A tryptophan near the start of the chain marked one edge of this site on an NAD(P)H-dependent oxidoreductase from Anaerococcus. Beside it ran a largely hydrophobic strand, flanked by helices.

The target sequence: MASPEDLVWADAIIISSPTRFGNISSQMKDFIDSLGGVWAEGKLVNKFVTAFSSSKNLNGGQEQTIRSIYTSAMHWGSIIVPTGYTDQSIYAQGGNPYGVSATQADEDDEIKNDVKEAIEHQTQRLLEIAGKYINN

The starting binder, a 75-residue miniprotein: EEEEEEEEAERLLRLAADALYRIAKRGGIPPSVRNIVLLGLDDDGEIVAAAPPRDDDDDDDEEFYRYFRRRRRRR

Co-folded model of the target and the binder:
């Protein structure tokens, strides 16, 4: 089970939440609400954050969910590293410049859109940007 | 339904974990980025924070993937 100290420890944070009516899950919201103390102490400042989400439908609110995660991170003083249209894999998964937006399959199917290369690109981009900053 | 949605969220988290693992194995994690956290939901709906292994610590590979392998086998 995650704790606020896990985020304090991190240099780079990758946040995944399913989409629930265009928002993060209630469990993720509860965790984020628990961060008030470490936030007040300035312990989340300059962490690097990226996010991705999933939904049952192609236009199921993944974008809004990702943006809401980024809004919380902005309040922490975190540094947001979105995907942008920075690689062909972002176009191939359906194009979401905020973060990878997966479409859930039926029970016997995998995720419907091809997100593996996009997630790897998003992750690598986060780490490269964080590395350039921390090295300097 | 809720259980199926939690399994899908955990499936997506596993994709990110696999991506981090591949990046780590090819030496793609900048040395200055020491502490990386995957934050997401597991298949029970609990918030989890997972970290990838570092290149110079072979036992961290097993501990990191032991968590995700257990979750897959529970299905």
């Amino acid at each position: 089970m995650a704790s606020p100290e896990d985020l304090v420890w991190a240099d780079a944070i990758i946040i995944s939440s399913p989409t629930r009516f265009g928002n993060i899950s209630s469990q993720m919201k509860d965790f984020i609400d628990s961060l008030g103390g470490v936030w007040a102490e300035g312990k989340l400042v300059n962490k690097f954050v990226t996010a991705f989400s999933s939904s049952k439908n192609l236009n199921g609110g993944q974008e809004q969910t990702i943006r809401s995660i980024y809004t919380s991170a902005m309040h922490w003083g975190s540094i947001i590293v979105p995907t942008g249209y920075t690689d062909q894999s972002i176009y191939a998964q359906g194009g979401n410049p905020y973060g990878v937006s997966a479409t859930q399959a039926d029970e016997d199917d995998e995720i419907k859109n091809d997100v593996k290369e996009a997630i790897e690109h998003q992750t690598q981009r986060l780490l490269e940007i964080a590395g350039k900053y921390i090295n300097n | 339904e809720e259980e199926e949605e939690e399994e899908e969220a955990e499936r997506l988290l596993r994709l990110a974990a696999d991506a981090l693992y591949r990046i780590a194995k090819r030496g793609g994690i900048p040395p200055s980025v020491r502490n990386i956290v995957l934050l997401g939901l597991d298949d029970d709906g609990e918030i989890v924070a997972a970290a990838p292994p570092r290149d110079d610590d072979d036992d961290d590979d097993e501990e990191f993937y032991r968590y995700f392998r257990r979750r897959r086998r529970r299905r």

The binder paired its first strand with target residues Ala12 to Ser16, laid its helix against Phe52, Ile119 and Glu120, and reached Ala2 with its second strand. All structures and effects on binding described here came from computational prediction, not experiment. Each variant was compared with the working design, the best so far. Changed residues belong to the binder, and the residues they touched belong to the target.

Ala16→Pro altered a helix residue that rested on target Phe52. Predicted binding stayed about level. Proline kept that contact and added Ile14, perhaps offsetting the strain it usually brings to a helix. The starting binder remained the working design.

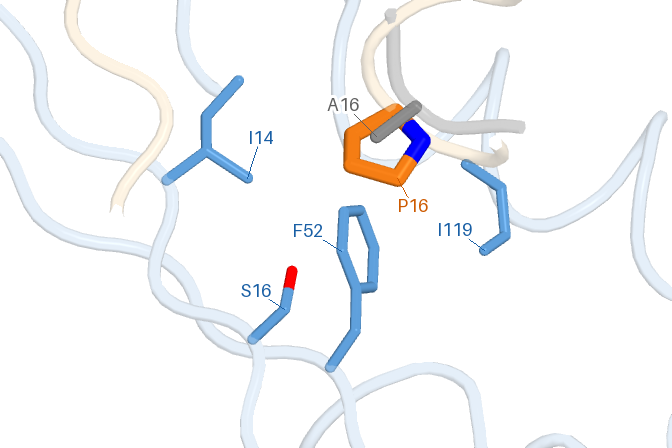
Ala16→Pro near target Ile14 and Phe52, with the old side chain gray, the new one orange and target residues blue. Dashes in these pictures mark polar contacts in a single prediction; a bond that most other predictions lack is treated as absent in the text.

Leu39→Phe enlarged a first-strand residue that lay against target Ile15, Met28 and Phe31. No appreciable change in binding was predicted, and leucine stayed. The ring kept Phe31 but otherwise turned to Ala2, Asp6, Leu7 and Ile13. With the backbone pairing intact, one hydrophobic fit apparently substituted for another.

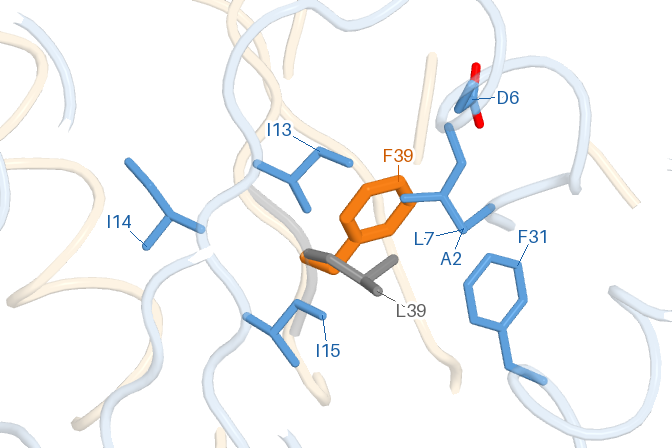
Leu39→Phe among target Leu7, Ile13, Ile15 and Phe31.

Ser32→Ala removed a loop hydroxyl from a residue that hydrogen-bonded to target Asn135 and the Gly131 backbone and touched Ile134. Modelled binding hardly moved, so serine was retained. Only the Ile134 contact survived, suggesting that those hydrogen bonds were worth little, as is common where water competes.

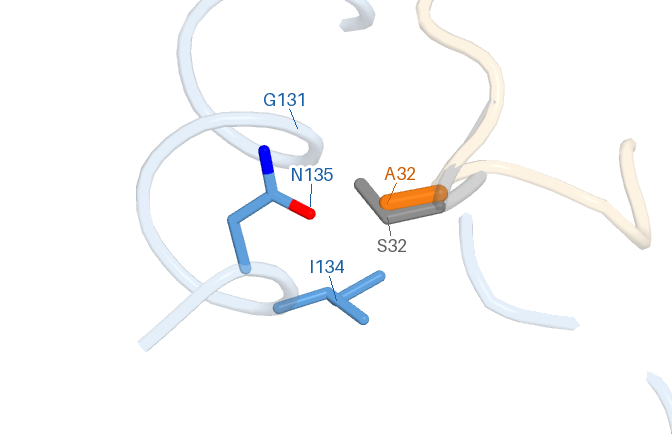
Ser32→Ala beside target Gly131, Ile134 and Asn135.

The next variant combined Leu15→Val, Leu20→Asn and Arg22→His in the helix with Pro30→Ile in the following loop. Leu15 had touched target Lys116 and Ile119, Leu20 had met Ile14 and Thr123, Arg22 had paired with Glu120, and Pro30 had covered Leu127 and Gly131. The set was predicted to weaken binding greatly and was dropped. Val15 kept its partners, but Asn20 only grazed Thr123, Ile30 slid from Leu127 to Glu128, and Glu120 lost its salt bridges to binder residues 22 and 26. Lost hydrophobic cover and charge pairing may both have mattered.

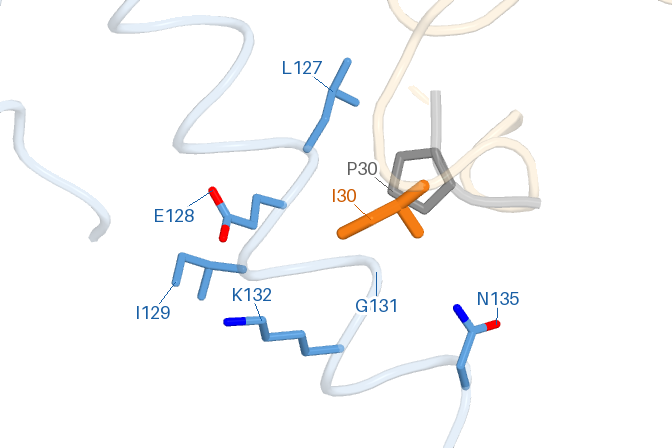
Pro30→Ile near target Leu127, Glu128 and Gly131.

Ile36→Phe put a ring on the first strand where isoleucine had touched target Leu127. The prediction for binding was much the same, and the change was not kept. Phenylalanine also reached Ala12, but binder Arg34 and Asn35 each lost a backbone hydrogen bond to Asp11, possibly cancelling any gain.

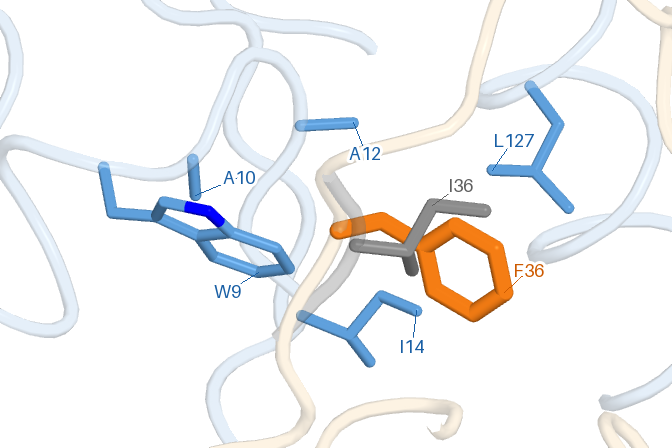
Ile36→Phe beside target Ala12 and Leu127.

Leu13→Lys, Arg22→Glu, Pro30→Ser and Val33→Phe came together. Helix residue Leu13 had barely reached target Ser16, Arg22 had paired with Glu120, and in the loop Pro30 had met Leu127 and Gly131, and Val33 had met Ala130. Binding was predicted to weaken sharply, ruling the variant out. Phe33 spread from Asp11 to Ile134, yet Ser30 lost proline's packing and the Glu120 salt bridges vanished again. An acid at position 22 plausibly suited that acidic neighbor poorly, though no change was isolated.

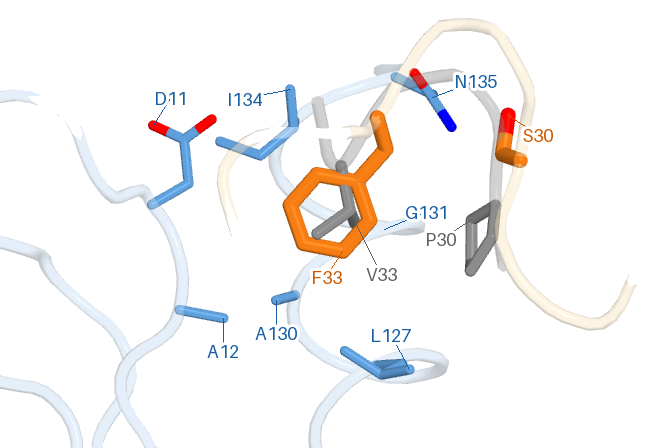
Val33→Phe and Pro30→Ser near target Ala12, Leu127, Ala130 and Ile134.

Another variant joined Leu15→Glu, Ser32→Ala, Val37→Ile and Arg72→Leu. Leu15 and Ser32 had the partners already described, strand residue Val37 had touched target Trp9 and Ala10, and Arg72 in the tail had no steady partner. Predicted binding held level, and nothing was adopted. Glu15 still lay along Lys116 and Ile119 and added Val115, while Ile37 added Asp6 and preserved the strand pairing. Both replacements seemed able to do the old jobs.

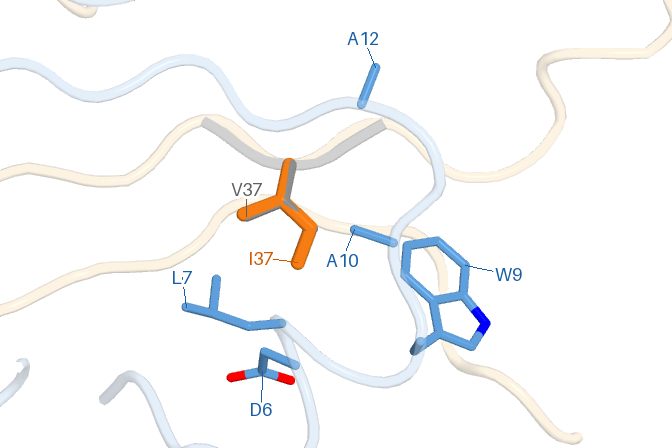
Val37→Ile beside target Asp6, Trp9 and Ala10.

Glu4→Ala, Leu13→Met, Asn35→Leu and Ile47→Ala followed. Glu4 and Leu13 had only brushed the target. Asn35, opening the first strand, had hydrogen-bonded to Trp9, Asp11 and Ala12, while Ile47 on the second had packed against Ala2, Gln27, Met28 and Phe31. A large weakening of binding was predicted, and the set was discarded. Leu35 lost those hydrogen bonds and faced Ala12, Ile14 and Leu127, while binder Arg34 took over bonds to Trp9 and Asp11. Ala47 packed only against Phe31. A slipped strand end was one plausible cause.

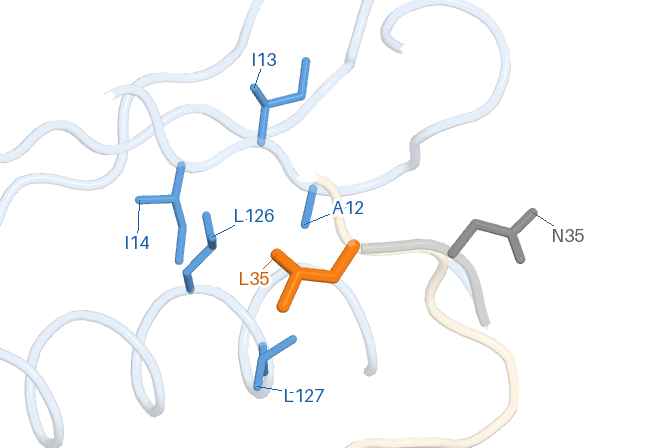
Asn35→Leu near target Ala12, Ile14 and Leu127, with the old binder laid onto the new pose.

Ile36→Val trimmed one carbon from the strand residue touching target Leu127. This was predicted to strengthen binding, and the variant became the working design. Valine kept the same partner and no new contact appeared, so the contacts did not explain the gain.

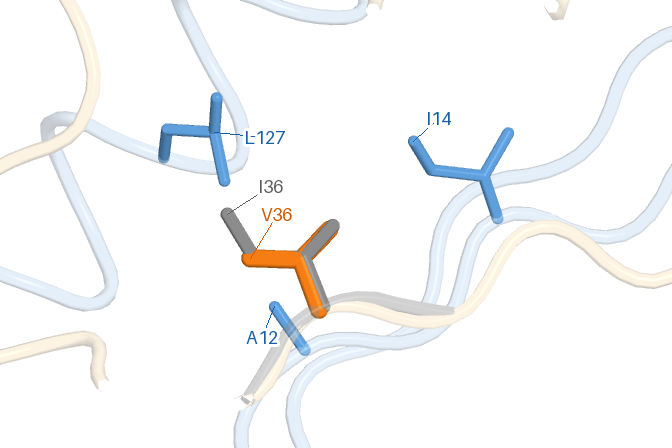
Ile36→Val beside target Ala12, Ile14 and Leu127.

Onto that design went Leu20→Glu, Ile23→Leu, Val37→Ala and Arg71→Ile. Leu20 had touched target Ile14, helix residue Ile23 had spanned Glu120, Thr123 and Gln124, Val37 had met Trp9 and Ala10, and Arg71 had no steady partner. The combination was predicted to weaken binding and was set aside. Glu20 left Ile14 for Leu127, Leu23 kept only Gln124, and Ala37 lost Ala10. Ile71 reached Asp6 and Trp9, apparently too little to repay the thinner central packing.

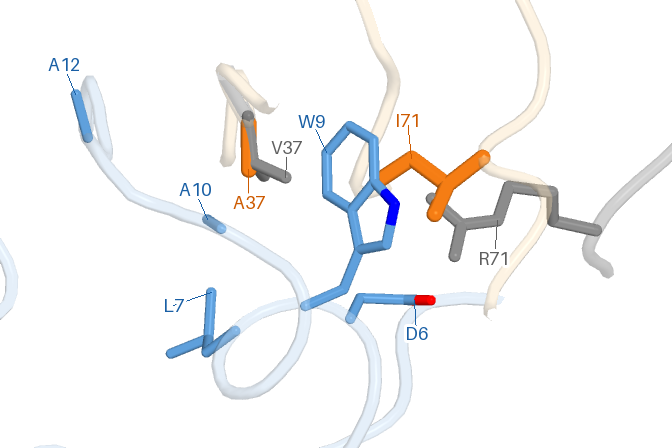
Val37→Ala and Arg71→Ile near target Asp6, Trp9 and Ala10.

Glu8→Ala and Arg11→Phe in the helix accompanied Ile47→Phe and Val48→Tyr in the second strand. Glu8 had bonded to target Arg20 and Gln104, Arg11 had met Gln104 and Asp109, Ile47 had touched Gln27, Met28 and Phe31, and Val48 had skimmed Ala2. Weaker binding was predicted, so the working design stood. Phe11 moved to Ile111, Phe47 kept its packing, and Tyr48 found no partner. The helix's lost polar bonds, or Phe47's lost backbone pairing with Ala2, could have been responsible.

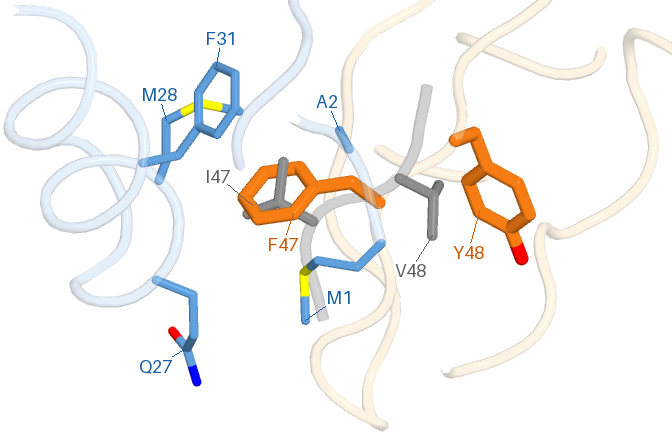
Ile47→Phe and Val48→Tyr near target Ala2, Gln27, Met28 and Phe31.

Leu13→Phe came with Ile47→Val, Ala49→Pro and Ala51→Lys. Leu13 had grazed target Ser16, and Ile47 had paired with Ala2 and packed toward Phe31. Farther along, Ala49 had touched Ala2 and Asp6, and Ala51 had touched Trp9. Together they were predicted to strengthen binding, and all were carried into the working design. Phe13 remained marginal, while Val47 and Pro49 preserved their predecessors' contacts. Lys51 stayed on Trp9 and formed a salt bridge with Asp6, an appealing explanation, although it was never tested alone.

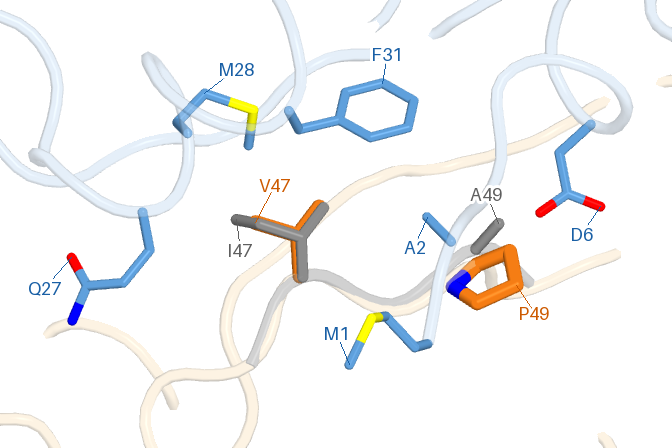
Ile47→Val and Ala49→Pro near target Ala2, Asp6, Met28 and Phe31.

Glu8→Asp shortened a helix residue that now hydrogen-bonded to target Ser54 and touched Gln104. Predicted binding was essentially unaltered, and glutamate stayed. Aspartate made no steady contact, and binder Arg11 lost its salt bridge to Asp109, suggesting that these polar links contributed little.

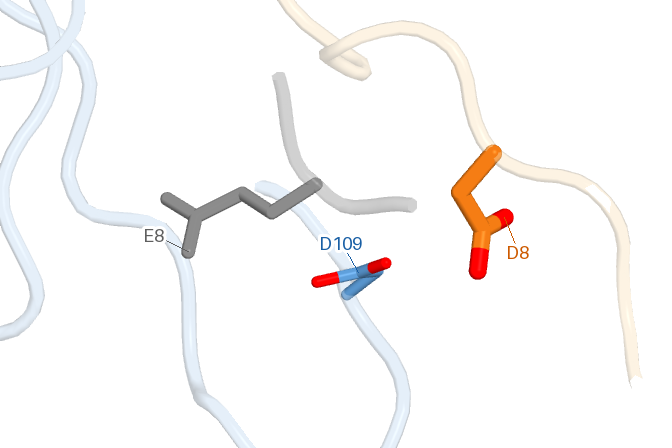
Glu8→Asp with target Asp109, the old binder laid onto the new pose.

Glu3→Lys, Asn35→Asp, Leu39→Arg and Val47→Thr were then combined. Glu3 had brushed target Lys56, Asn35 had bonded to Trp9, Asp11 and Ala12, Leu39 had lain among Leu7, Ile15 and Phe31, and Val47 had covered Ala2, Gln27, Met28 and Phe31. This variant was predicted to weaken binding severely and went no further. Asp35 lost its hydrogen bonds, Arg39 lost its strand pairing and packing, and Thr47 let go. Charge probably fitted badly in the hydrophobic patch and beside Asp11, but the effects could not be separated.

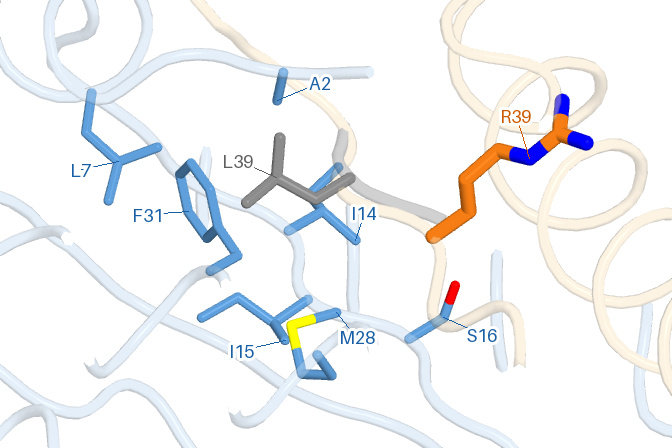
Leu39→Arg near target Leu7, Ile15, Met28 and Phe31.

Gly28→Arg added a side chain to a loop residue whose backbone hydrogen-bonded to target Gln124. The model predicted no real shift in binding, and glycine remained. The bond persisted and arginine found no further partner, so this contact seemed indifferent to the side chain.

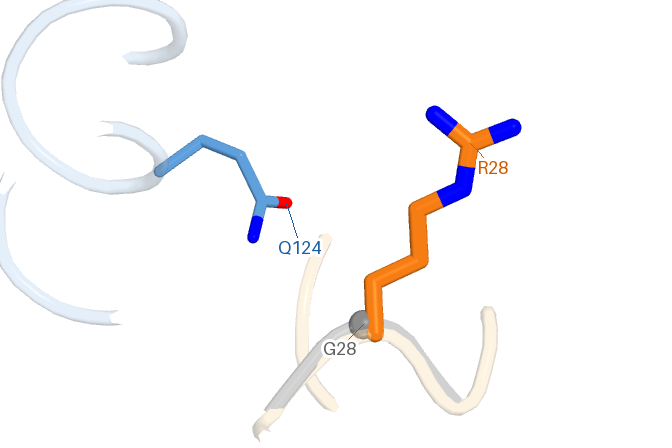
Gly28→Arg beside target Gln124.

Glu1→Asp, Glu3→Gln, Leu15→Trp and Val47→Ala formed another variant. The glutamates had little or no contact, Leu15 had touched target Ile111, Lys116 and Ile119, and Val47 had filled the Phe31 patch. Binding was predicted to stay comparable, and the set was not taken up. Trp15 kept Ile111 and swung toward Ala102, Gln104 and Val115, while Ala47 retained only its backbone pairing with Ala2. Either packing at position 47 was dispensable or the tryptophan compensated.

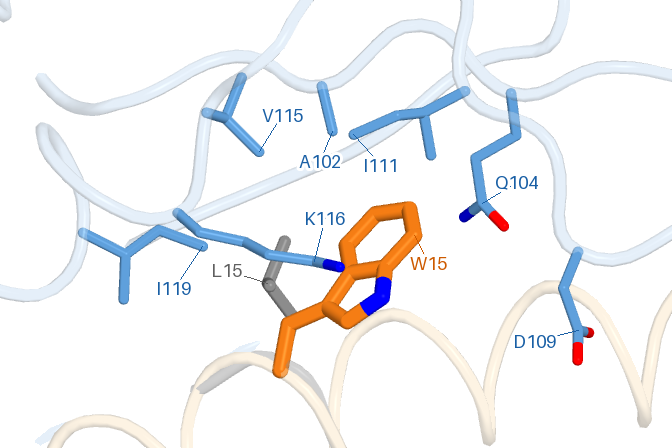
Leu15→Trp among target Ala102, Gln104, Ile111 and Val115.

Glu3→Thr, Leu20→Arg, Leu41→Arg and Arg54→Tyr were made together. Loop residues Glu3 and Arg54 had been marginal or free, Leu20 had touched target Ile14, and first-strand Leu41 had met Pro18 and Gln27. The changes were predicted to weaken binding markedly and were abandoned. Binder Arg20 lost Ile14, while binder Arg41 kept Pro18 but approached the target's own Arg20. Lost hydrophobic packing and repulsion between like charges were both likely contributors.

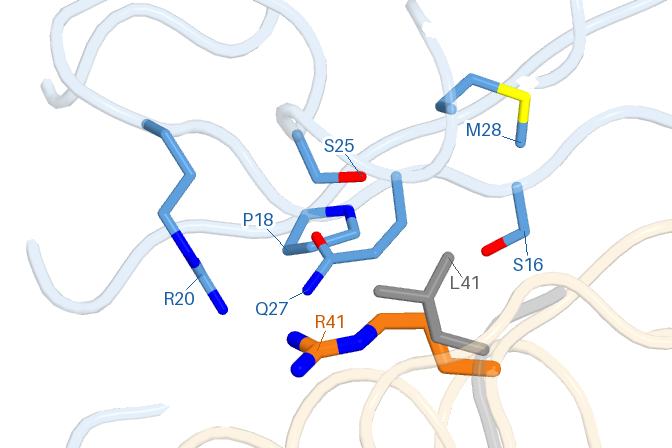
Leu41→Arg near target Pro18, Arg20 and Gln27.

Ala16→Gly removed the helix methyl group resting on target Phe52. Computed binding was little affected, and alanine was kept. Glycine scarcely reached the ring, but binder Leu38 now packed against it, perhaps making up the loss.

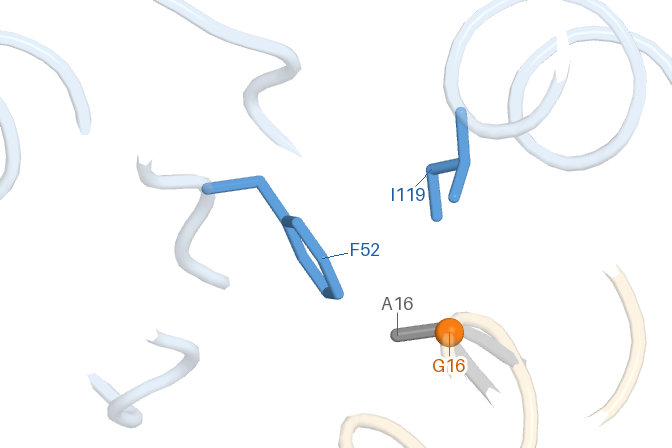
Ala16→Gly near target Phe52 and Ile119.

Glu1→Gln, Val33→Tyr, Asn35→Gln and Val37→Tyr made a further set. Glu1 had been free, Val33 had touched target Ala130, Asn35 had bonded to Trp9, Asp11 and Ala12, and Val37 had met Ala10 and Ile13. Much weaker binding was predicted, leaving the working design in place. Gln35 kept most of its hydrogen bonds, and Tyr37 held the strand pairing while turning to Asp6 and Leu7. Tyr33 moved to Leu127, however, and its loop lost contact with Gly131 and Ile134. The bulky rings may have displaced that loop.

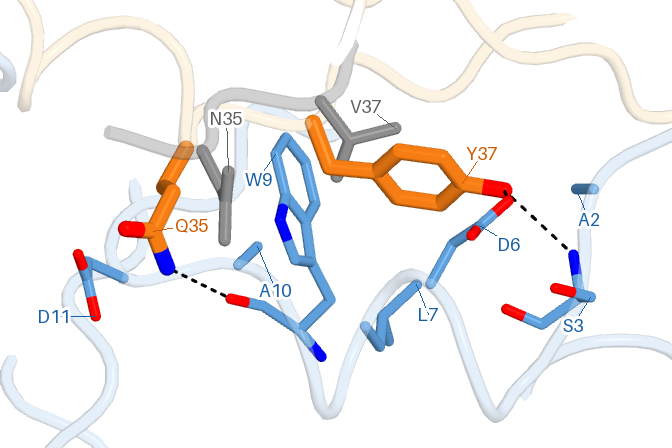
Val37→Tyr and Asn35→Gln near target Asp6, Leu7, Trp9 and Asp11.

The best design overall carried Leu13→Phe, Ile36→Val, Ile47→Val, Ala49→Pro and Ala51→Lys. It was predicted to bind more strongly than the starting binder, with a confidently modelled interface.

Its sequence: EEEEEEEEAERLFRLAADALYRIAKRGGIPPSVRNVVLLGLDDDGEVVPAKPPRDDDDDDDEEFYRYFRRRRRRR

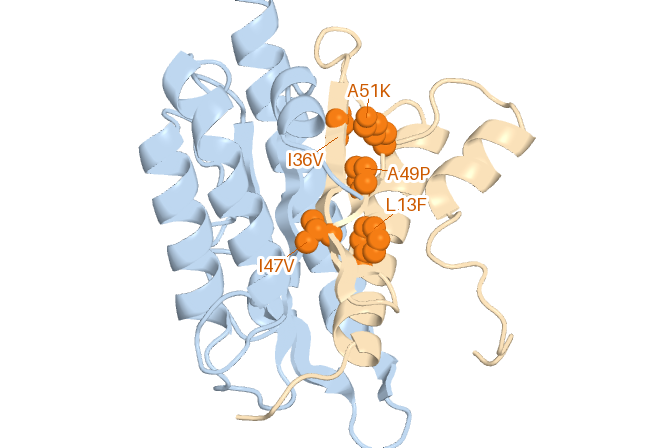
The final complex, with the target pale blue, the binder pale orange and side chains that differ from the start shown as orange spheres.

The predictions favored a binder strand paired with target Ala12 to Ser16, with asparagine at binder position 35 near Trp9, valine at 36 against Leu127, a modest aliphatic residue at 37, and hydrophobic residues at 39 and 41. They also favored leucine at 20 over target Ile14, isoleucine at 23 against Thr123, arginine at 22 facing Glu120, and proline at 30 with a small residue at 33 along the Leu127 to Ile134 helix. Near the target's amino terminus, the preferred combination was binder Val47, Pro49 and Lys51, the lysine meeting Asp6. Binder positions 8, 15, 16, 28 and 32 tolerated some variation.

The predictions disfavored variants with polar or charged residues at binder positions 20, 39 or 41, aromatic bulk at 33, or replacements for Arg22, Pro30 or Asn35. Those warnings all came from combined changes, so they described risky patterns more securely than the cost of any one residue.